Side-chain swaps in a minibinder for aminopyrimidine aminohydrolase

The target is aminopyrimidine aminohydrolase from Actinomycetota.

Target sequence: MRGIGDGTLPVERFRHYVRQDYLYLVDYGRLLALGCARAPDLATMRRFAELTQAILVTEMDLHRSFAADWGVSEAELEAERATPTTRAYADFLLRTAALGDFSELVAALLPCMWGYAEIGERLAQAGPPAHDGYARWIATYADPEFQALASWCRELTDRLGAAADPAGRARMHAAFAESSRCELAFWDAAWRLEAPAG

Starting binder sequence: MKEILEEIRKLAETDFLAALKKFEELLKSVKTDEEREEVFDLMAEFARRGIDNGDDEEEIVELIFVQAEFFIYLIFGGRR

All the structures and effects on binding described here come from a prediction model, and none from a laboratory measurement.

Candidate 1. We begin with E62Y/A68V, both in the binder's fourth helix. E62 forms a salt bridge with the target's R122, and A68 rests against the target's I119 and W187. The result is a large predicted loss, so the starting design remains the current lead. The model cannot place this variant on the target with confidence, which leaves no new contacts to inspect. Tyrosine gives up the charge that pairs with arginine, and valine, branched right beside the backbone, is an awkward fit in a helix. Either could be responsible.

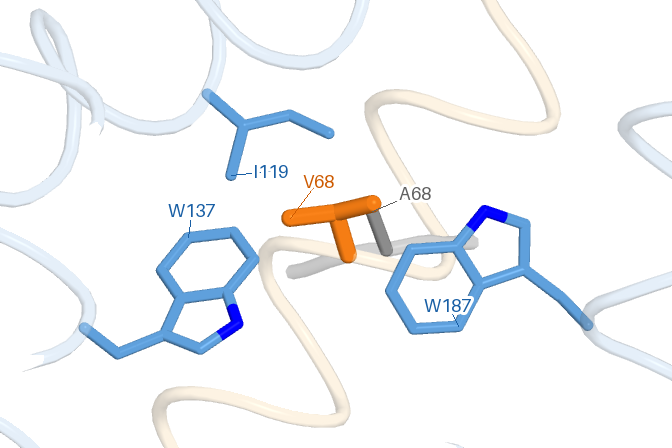
A68V, laid onto the earlier design's pose beside target residues I119, W137 and W187, with the old side chain gray, the new one orange and the target blue. Dashes in these pictures mark polar contacts in a single prediction; some don't hold up in repeat predictions, and the text doesn't count them.

Candidate 2. Now take A68M alone, replacing the same small methyl group next to the target's I119 and W187. This comes out far ahead in the prediction and becomes the current lead. Methionine keeps both neighbors and also reaches the target's G115, Y116 and E183. Elsewhere, binder residues E37, I60 and E69 pick up contacts with the target's I4, L184 and I119, respectively. The likely explanation is that alanine leaves a hollow between target helices, which a long, flexible, unbranched side chain can fill.

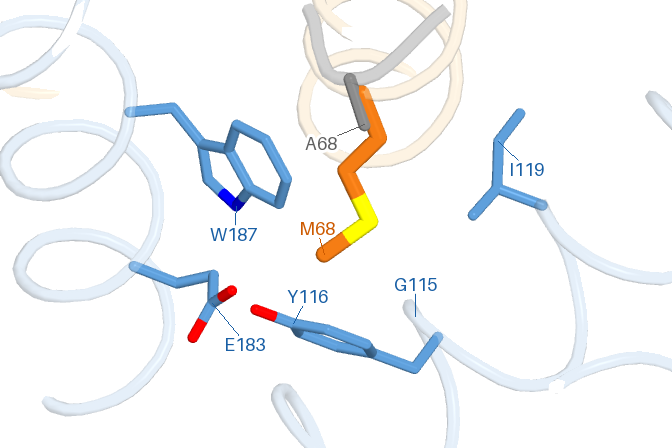
A68M with target residues G115, Y116, I119, E183 and W187.

Candidate 3. Next is E24P/E38A. E24, in the binder's second helix, makes another salt bridge to the target's R122, while E38, in the third, has no lasting contact with the target. The pair is expected to hurt badly, and we keep the current lead. Neither new residue engages the target, and the binder's D55 loses its hydrogen bonds to the target's H173. Proline is the natural suspect, since it removes the charge and lacks the backbone NH that a helix needs, but its effect is not separated from that of E38A.

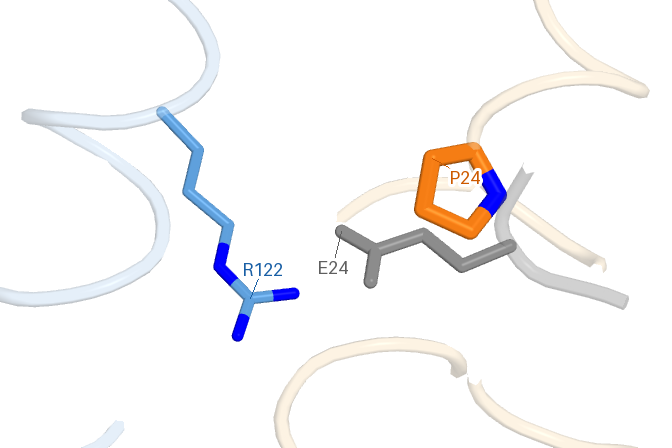
E24P with target residue R122.

Candidate 4. Consider I64F, in the fourth helix, where isoleucine lies against the target's S180, E183 and L184. The variant falls far behind in the prediction and is dropped. The ring touches the target's G115, E183 and W187, abandoning S180 and L184. The binder also loses the hydrogen bonds from D55 to the target's H173 and the contact from I60 to the target's L184. Notice that the ring's partners are all neighbors of the binder's M68. It may be crowding a space already filled while vacating the one that suits isoleucine.

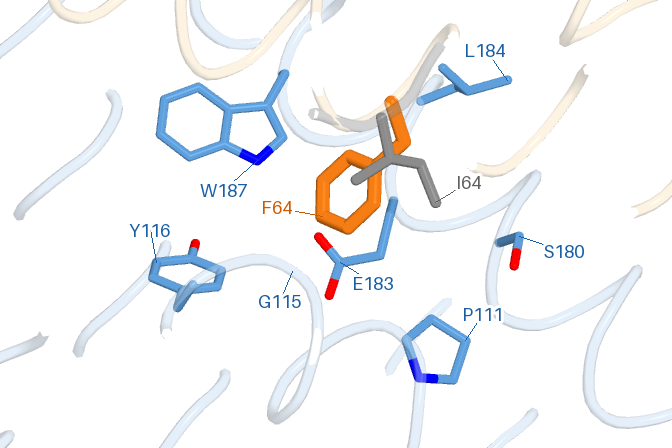
I64F with nearby target residues, including G115, S180, E183, L184 and W187.

Candidate 5. Further along that helix we have F70S/I75L. F70 leans on the target's W191, and I75 only grazes the target's P10. Here we get a predicted gain, and both swaps enter the current lead. Serine makes no lasting target contact, but leucine settles among the target's P10, R13, F14 and W191. The binder sits somewhat differently, and its E37 leaves the target's I4 and forms a salt bridge with R13. Leucine branches farther from the backbone than isoleucine, which may help it reach this patch, and removing the ring at 70 may allow the repositioning. We cannot divide the credit.

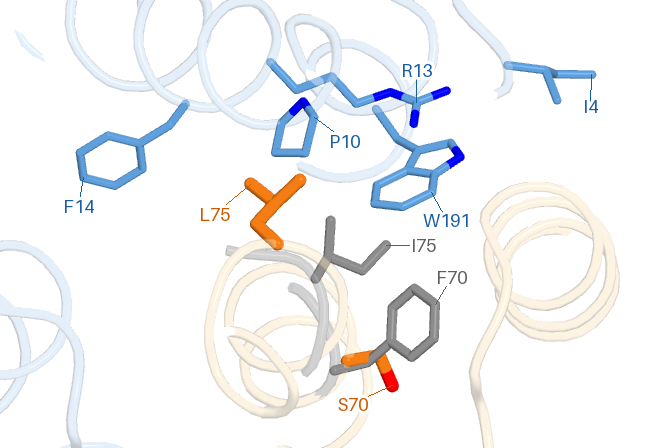
F70S/I75L with target residues I4, P10, R13, F14 and W191.

Candidate 6. We turn to E24M/F40W. In the current lead, E24 only brushes the target's R122, and F40, in the third helix, sits against the target's W191. The predicted loss is large, and neither swap is kept. Methionine finds no regular partner. Tryptophan retains W191 and adds a hydrogen bond to the target's D188, but the binder's L63 and M68 lose touch with the target's L184 and E183, respectively. Perhaps the bigger ring displaces the fourth helix, or perhaps the charge at 24 still matters. An added hydrogen bond does not guarantee a better design.

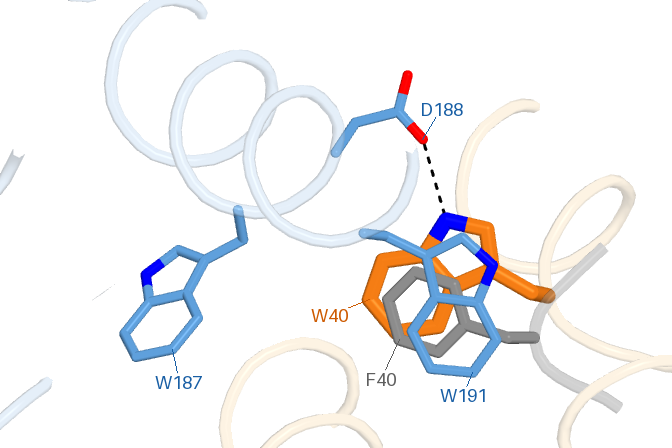
F40W with target residues W187, D188 and W191.

Candidate 7. The swaps here are A44K/E57D. A44, in the third helix, is just within reach of the target's D188. E57, early in the fourth, hydrogen bonds to the target's H173 and lies against F176. Together they are expected to hurt considerably, so the current lead stands. Lysine makes only glancing contact with the target's D188 and R192. Aspartate keeps F176 but loses the hydrogen bond, plausibly because it is a carbon shorter. From this pair alone we cannot tell which swap matters more.

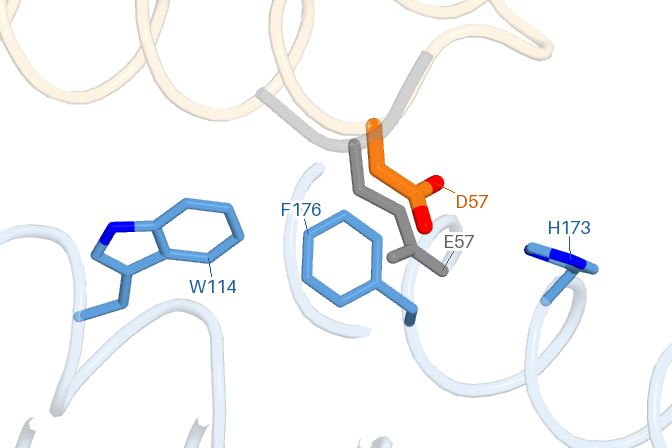
E57D with target residues W114, H173 and F176.

Candidate 8. Now we see A44K by itself, again replacing the alanine at the edge of the target's D188. It finishes far behind in the prediction and is set aside. The model finds no reliable placement for the binder. So the lysine is sufficient for a large predicted loss, and the previous result tells us little about E57D. One might expect lysine to pair with D188, but the target's positive R192 is also close, and there may be too little room for a long side chain.

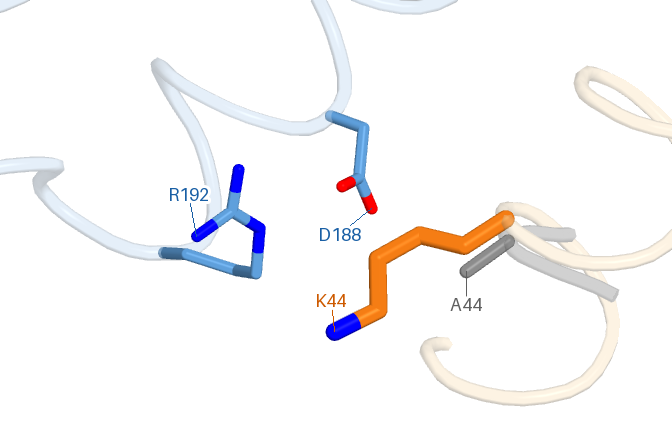
A44K, laid onto the earlier design's pose, with target residues D188 and R192.

Candidate 9. Back in the fourth helix, we try E62D/I72S. E62 holds its salt bridge to the target's R122, and I72 nestles against the target's Y134 and W137. The model predicts a heavy loss, leaving the current lead unchanged. The arrangement of the complex is too uncertain to read contacts from. Aspartate preserves the charge but may lack the reach, while serine offers a small polar group to aromatic rings that probably prefer a hydrophobic partner. Both also favor helices less than the residues they replace.

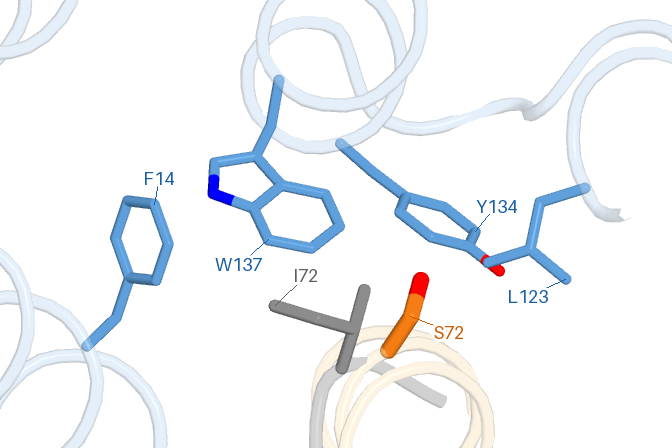
I72S, laid onto the earlier design's pose, with target residues F14, L123, Y134 and W137.

Candidate 10. Y73F/L74R changes adjacent positions in the same helix. Y73 skims the target's Y134, and L74 rests on the target's W191. This pair is expected to hurt a great deal and is not carried forward. Phenylalanine has no persistent target contact, while arginine still lies against W191. The binder's E37 loses its salt bridge to the target's R13, and its F76 and R79 come away from the target's F14 and P10. A new positive charge near R13 could be unsettling this region, although the missing tyrosine hydroxyl may also contribute.

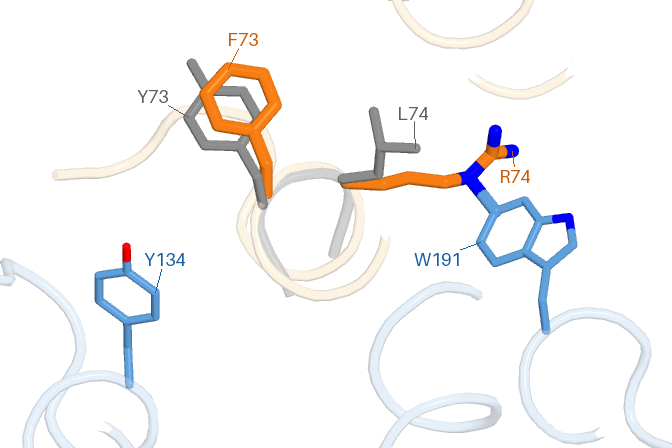
Y73F/L74R with target residues Y134 and W191.

Candidate 11. Look next at R36H/Q67L. R36, in the third helix, has a marginal contact with the target's W191. Q67, in the fourth, hydrogen bonds to the backbone of the target's L184 and fits against L184 and W187. We get a large predicted loss and stay with the current lead. Histidine does not engage the target, and leucine keeps only a faint contact with L184. Its side chain cannot hydrogen bond, so the likeliest reading is that glutamine's amide anchors this spot despite the hydrophobic surroundings. A share for R36H cannot be excluded.

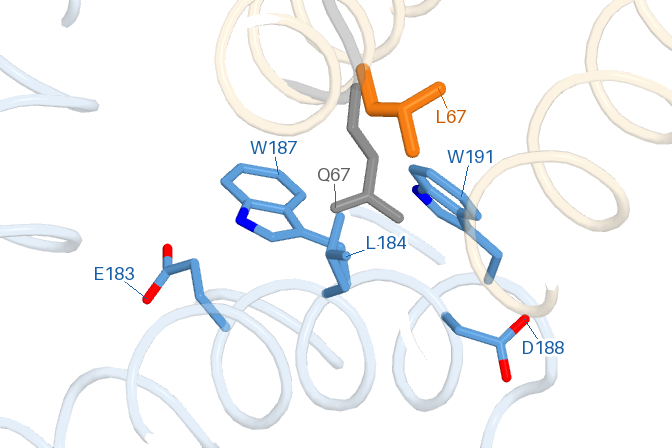
Q67L with target residues E183, L184, W187, D188 and W191.

Candidate 12. E62Q/I72T revisits the glutamate paired with the target's R122 and the isoleucine beside the target's Y134 and W137. It comes out behind in the prediction, though less severely than E62D/I72S, and is not kept. Neutral glutamine makes no consistent target contact. Threonine holds W137 and touches the target's L123, but lets go of Y134. The binder's E37 also loses its salt bridge to the target's R13. Lost charge pairing and reduced hydrophobic coverage are both plausible causes.

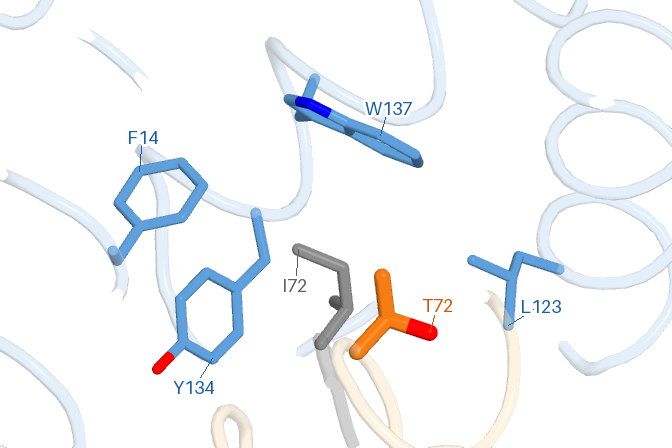
I72T with target residues F14, L123, Y134 and W137.

Candidate 13. Now we have I72M/F76M, a turn apart in the fourth helix. I72 touches the target's Y134 and W137, and F76 touches the target's F14, H131 and Y134. The pair is expected to help, and this becomes the current lead. M72 keeps its predecessor's partners and extends to F14, while M76 keeps the same neighbors as the ring it replaces. The binder's F65 also gains the target's L123. Flexible hydrophobic chains may mold better to this aromatic cluster, but neither swap is tested alone.

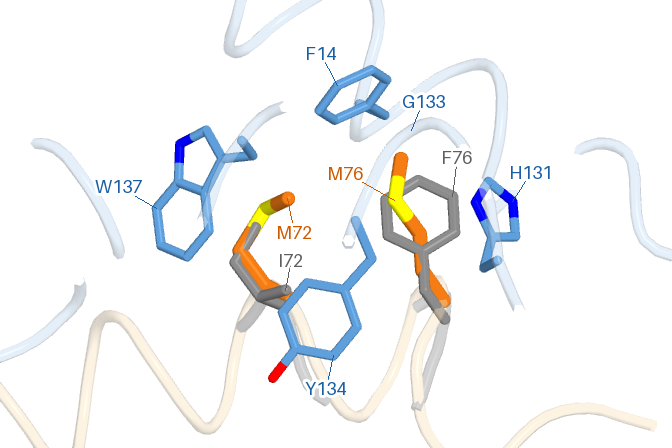
I72M/F76M with target residues F14, H131, G133, Y134 and W137.

Candidate 14. L63Y replaces a fourth-helix leucine that lies against the target's L184. The prediction puts it far behind, and the current lead stays. Tyrosine scarcely reaches L184. Although a few contacts appear elsewhere, the binder's I64, F65 and M76 lose the target's E183, L123 and F14, respectively. These losses run along the helix, suggesting that the bulky ring disturbs how the whole helix is seated.

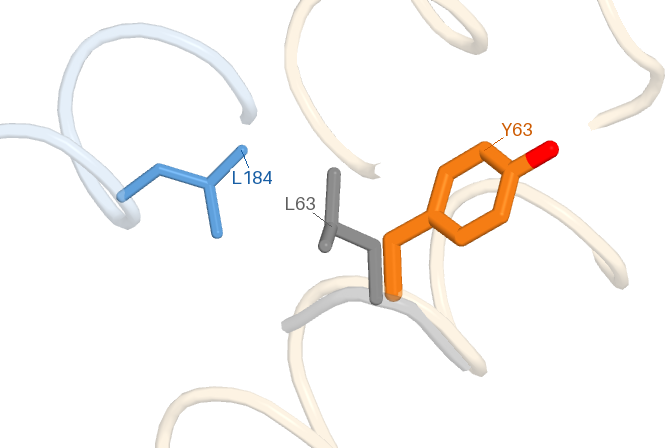
L63Y with target residue L184.

Candidate 15. In F40L/E57N, we replace the third-helix phenylalanine against the target's W191 and the fourth-helix glutamate against the target's F176. This brings a large predicted loss, and neither swap is adopted. Both contacts survive, and asparagine adds a hydrogen bond to the target's H173. However, the binder moves, its E37 loses hold of W191, and its R48 comes close to the target's R192. Repulsion between those arginines may contribute, but the contacts do not reveal which swap causes the movement.

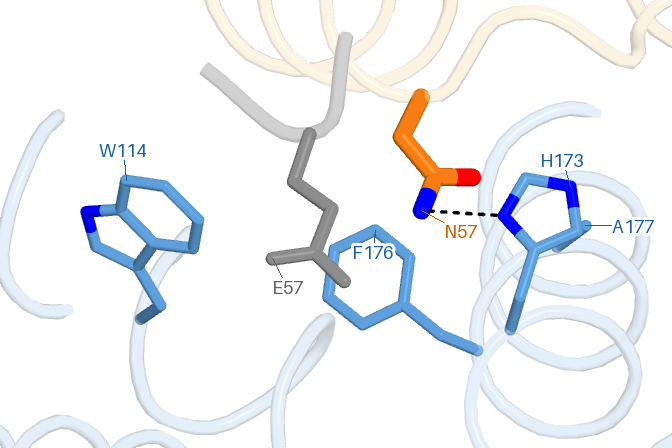
E57N with target residues W114, H173, F176 and A177.

The best design overall is candidate 13, carrying A68M/F70S/I72M/I75L/F76M. It comes out far ahead of the start in the prediction, and the model is confident in its interface.

Final binder sequence: MKEILEEIRKLAETDFLAALKKFEELLKSVKTDEEREEVFDLMAEFARRGIDNGDDEEEIVELIFVQMESFMYLLMGGRR

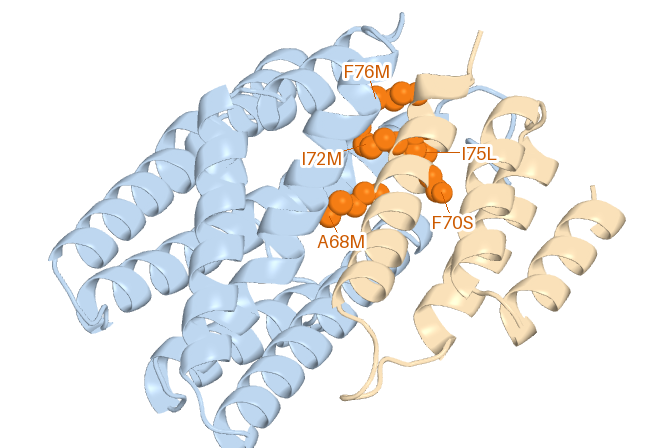
The whole final complex, with the target pale blue, the binder pale orange and the side chains that differ from the start as orange spheres.

So what does this target want? The predictions favor a long helix laying well-fitted hydrophobic side chains against it. The clearest case is methionine at binder position 68, reaching among the target's G115, Y116, I119, E183 and W187. Aliphatic residues at binder positions 63 and 64 suit the area around the target's L184. Methionines at 72 and 76 and leucine at 75, each introduced as part of a pair, cover the target's surface from P10 and F14 to Y134 and W137. The binder's F65 and F71 also sit in the interface, by the target's I119 and W187 respectively, but are never varied.

Around that core, the predictions favor keeping the binder's E62 opposite the target's R122, its Q67 at the backbone of the target's L184, and its F40 and L74 against the target's W191, though all this rests on paired swaps. The binder's E37, also never varied, supplies a salt bridge to the target's R13.

The firmest things to avoid, judging by single swaps, are aromatic rings at binder positions 63 and 64 and lysine at 44. With less certainty, the predictions also disfavor small polar residues at 72, arginine at 74 and proline in the second helix.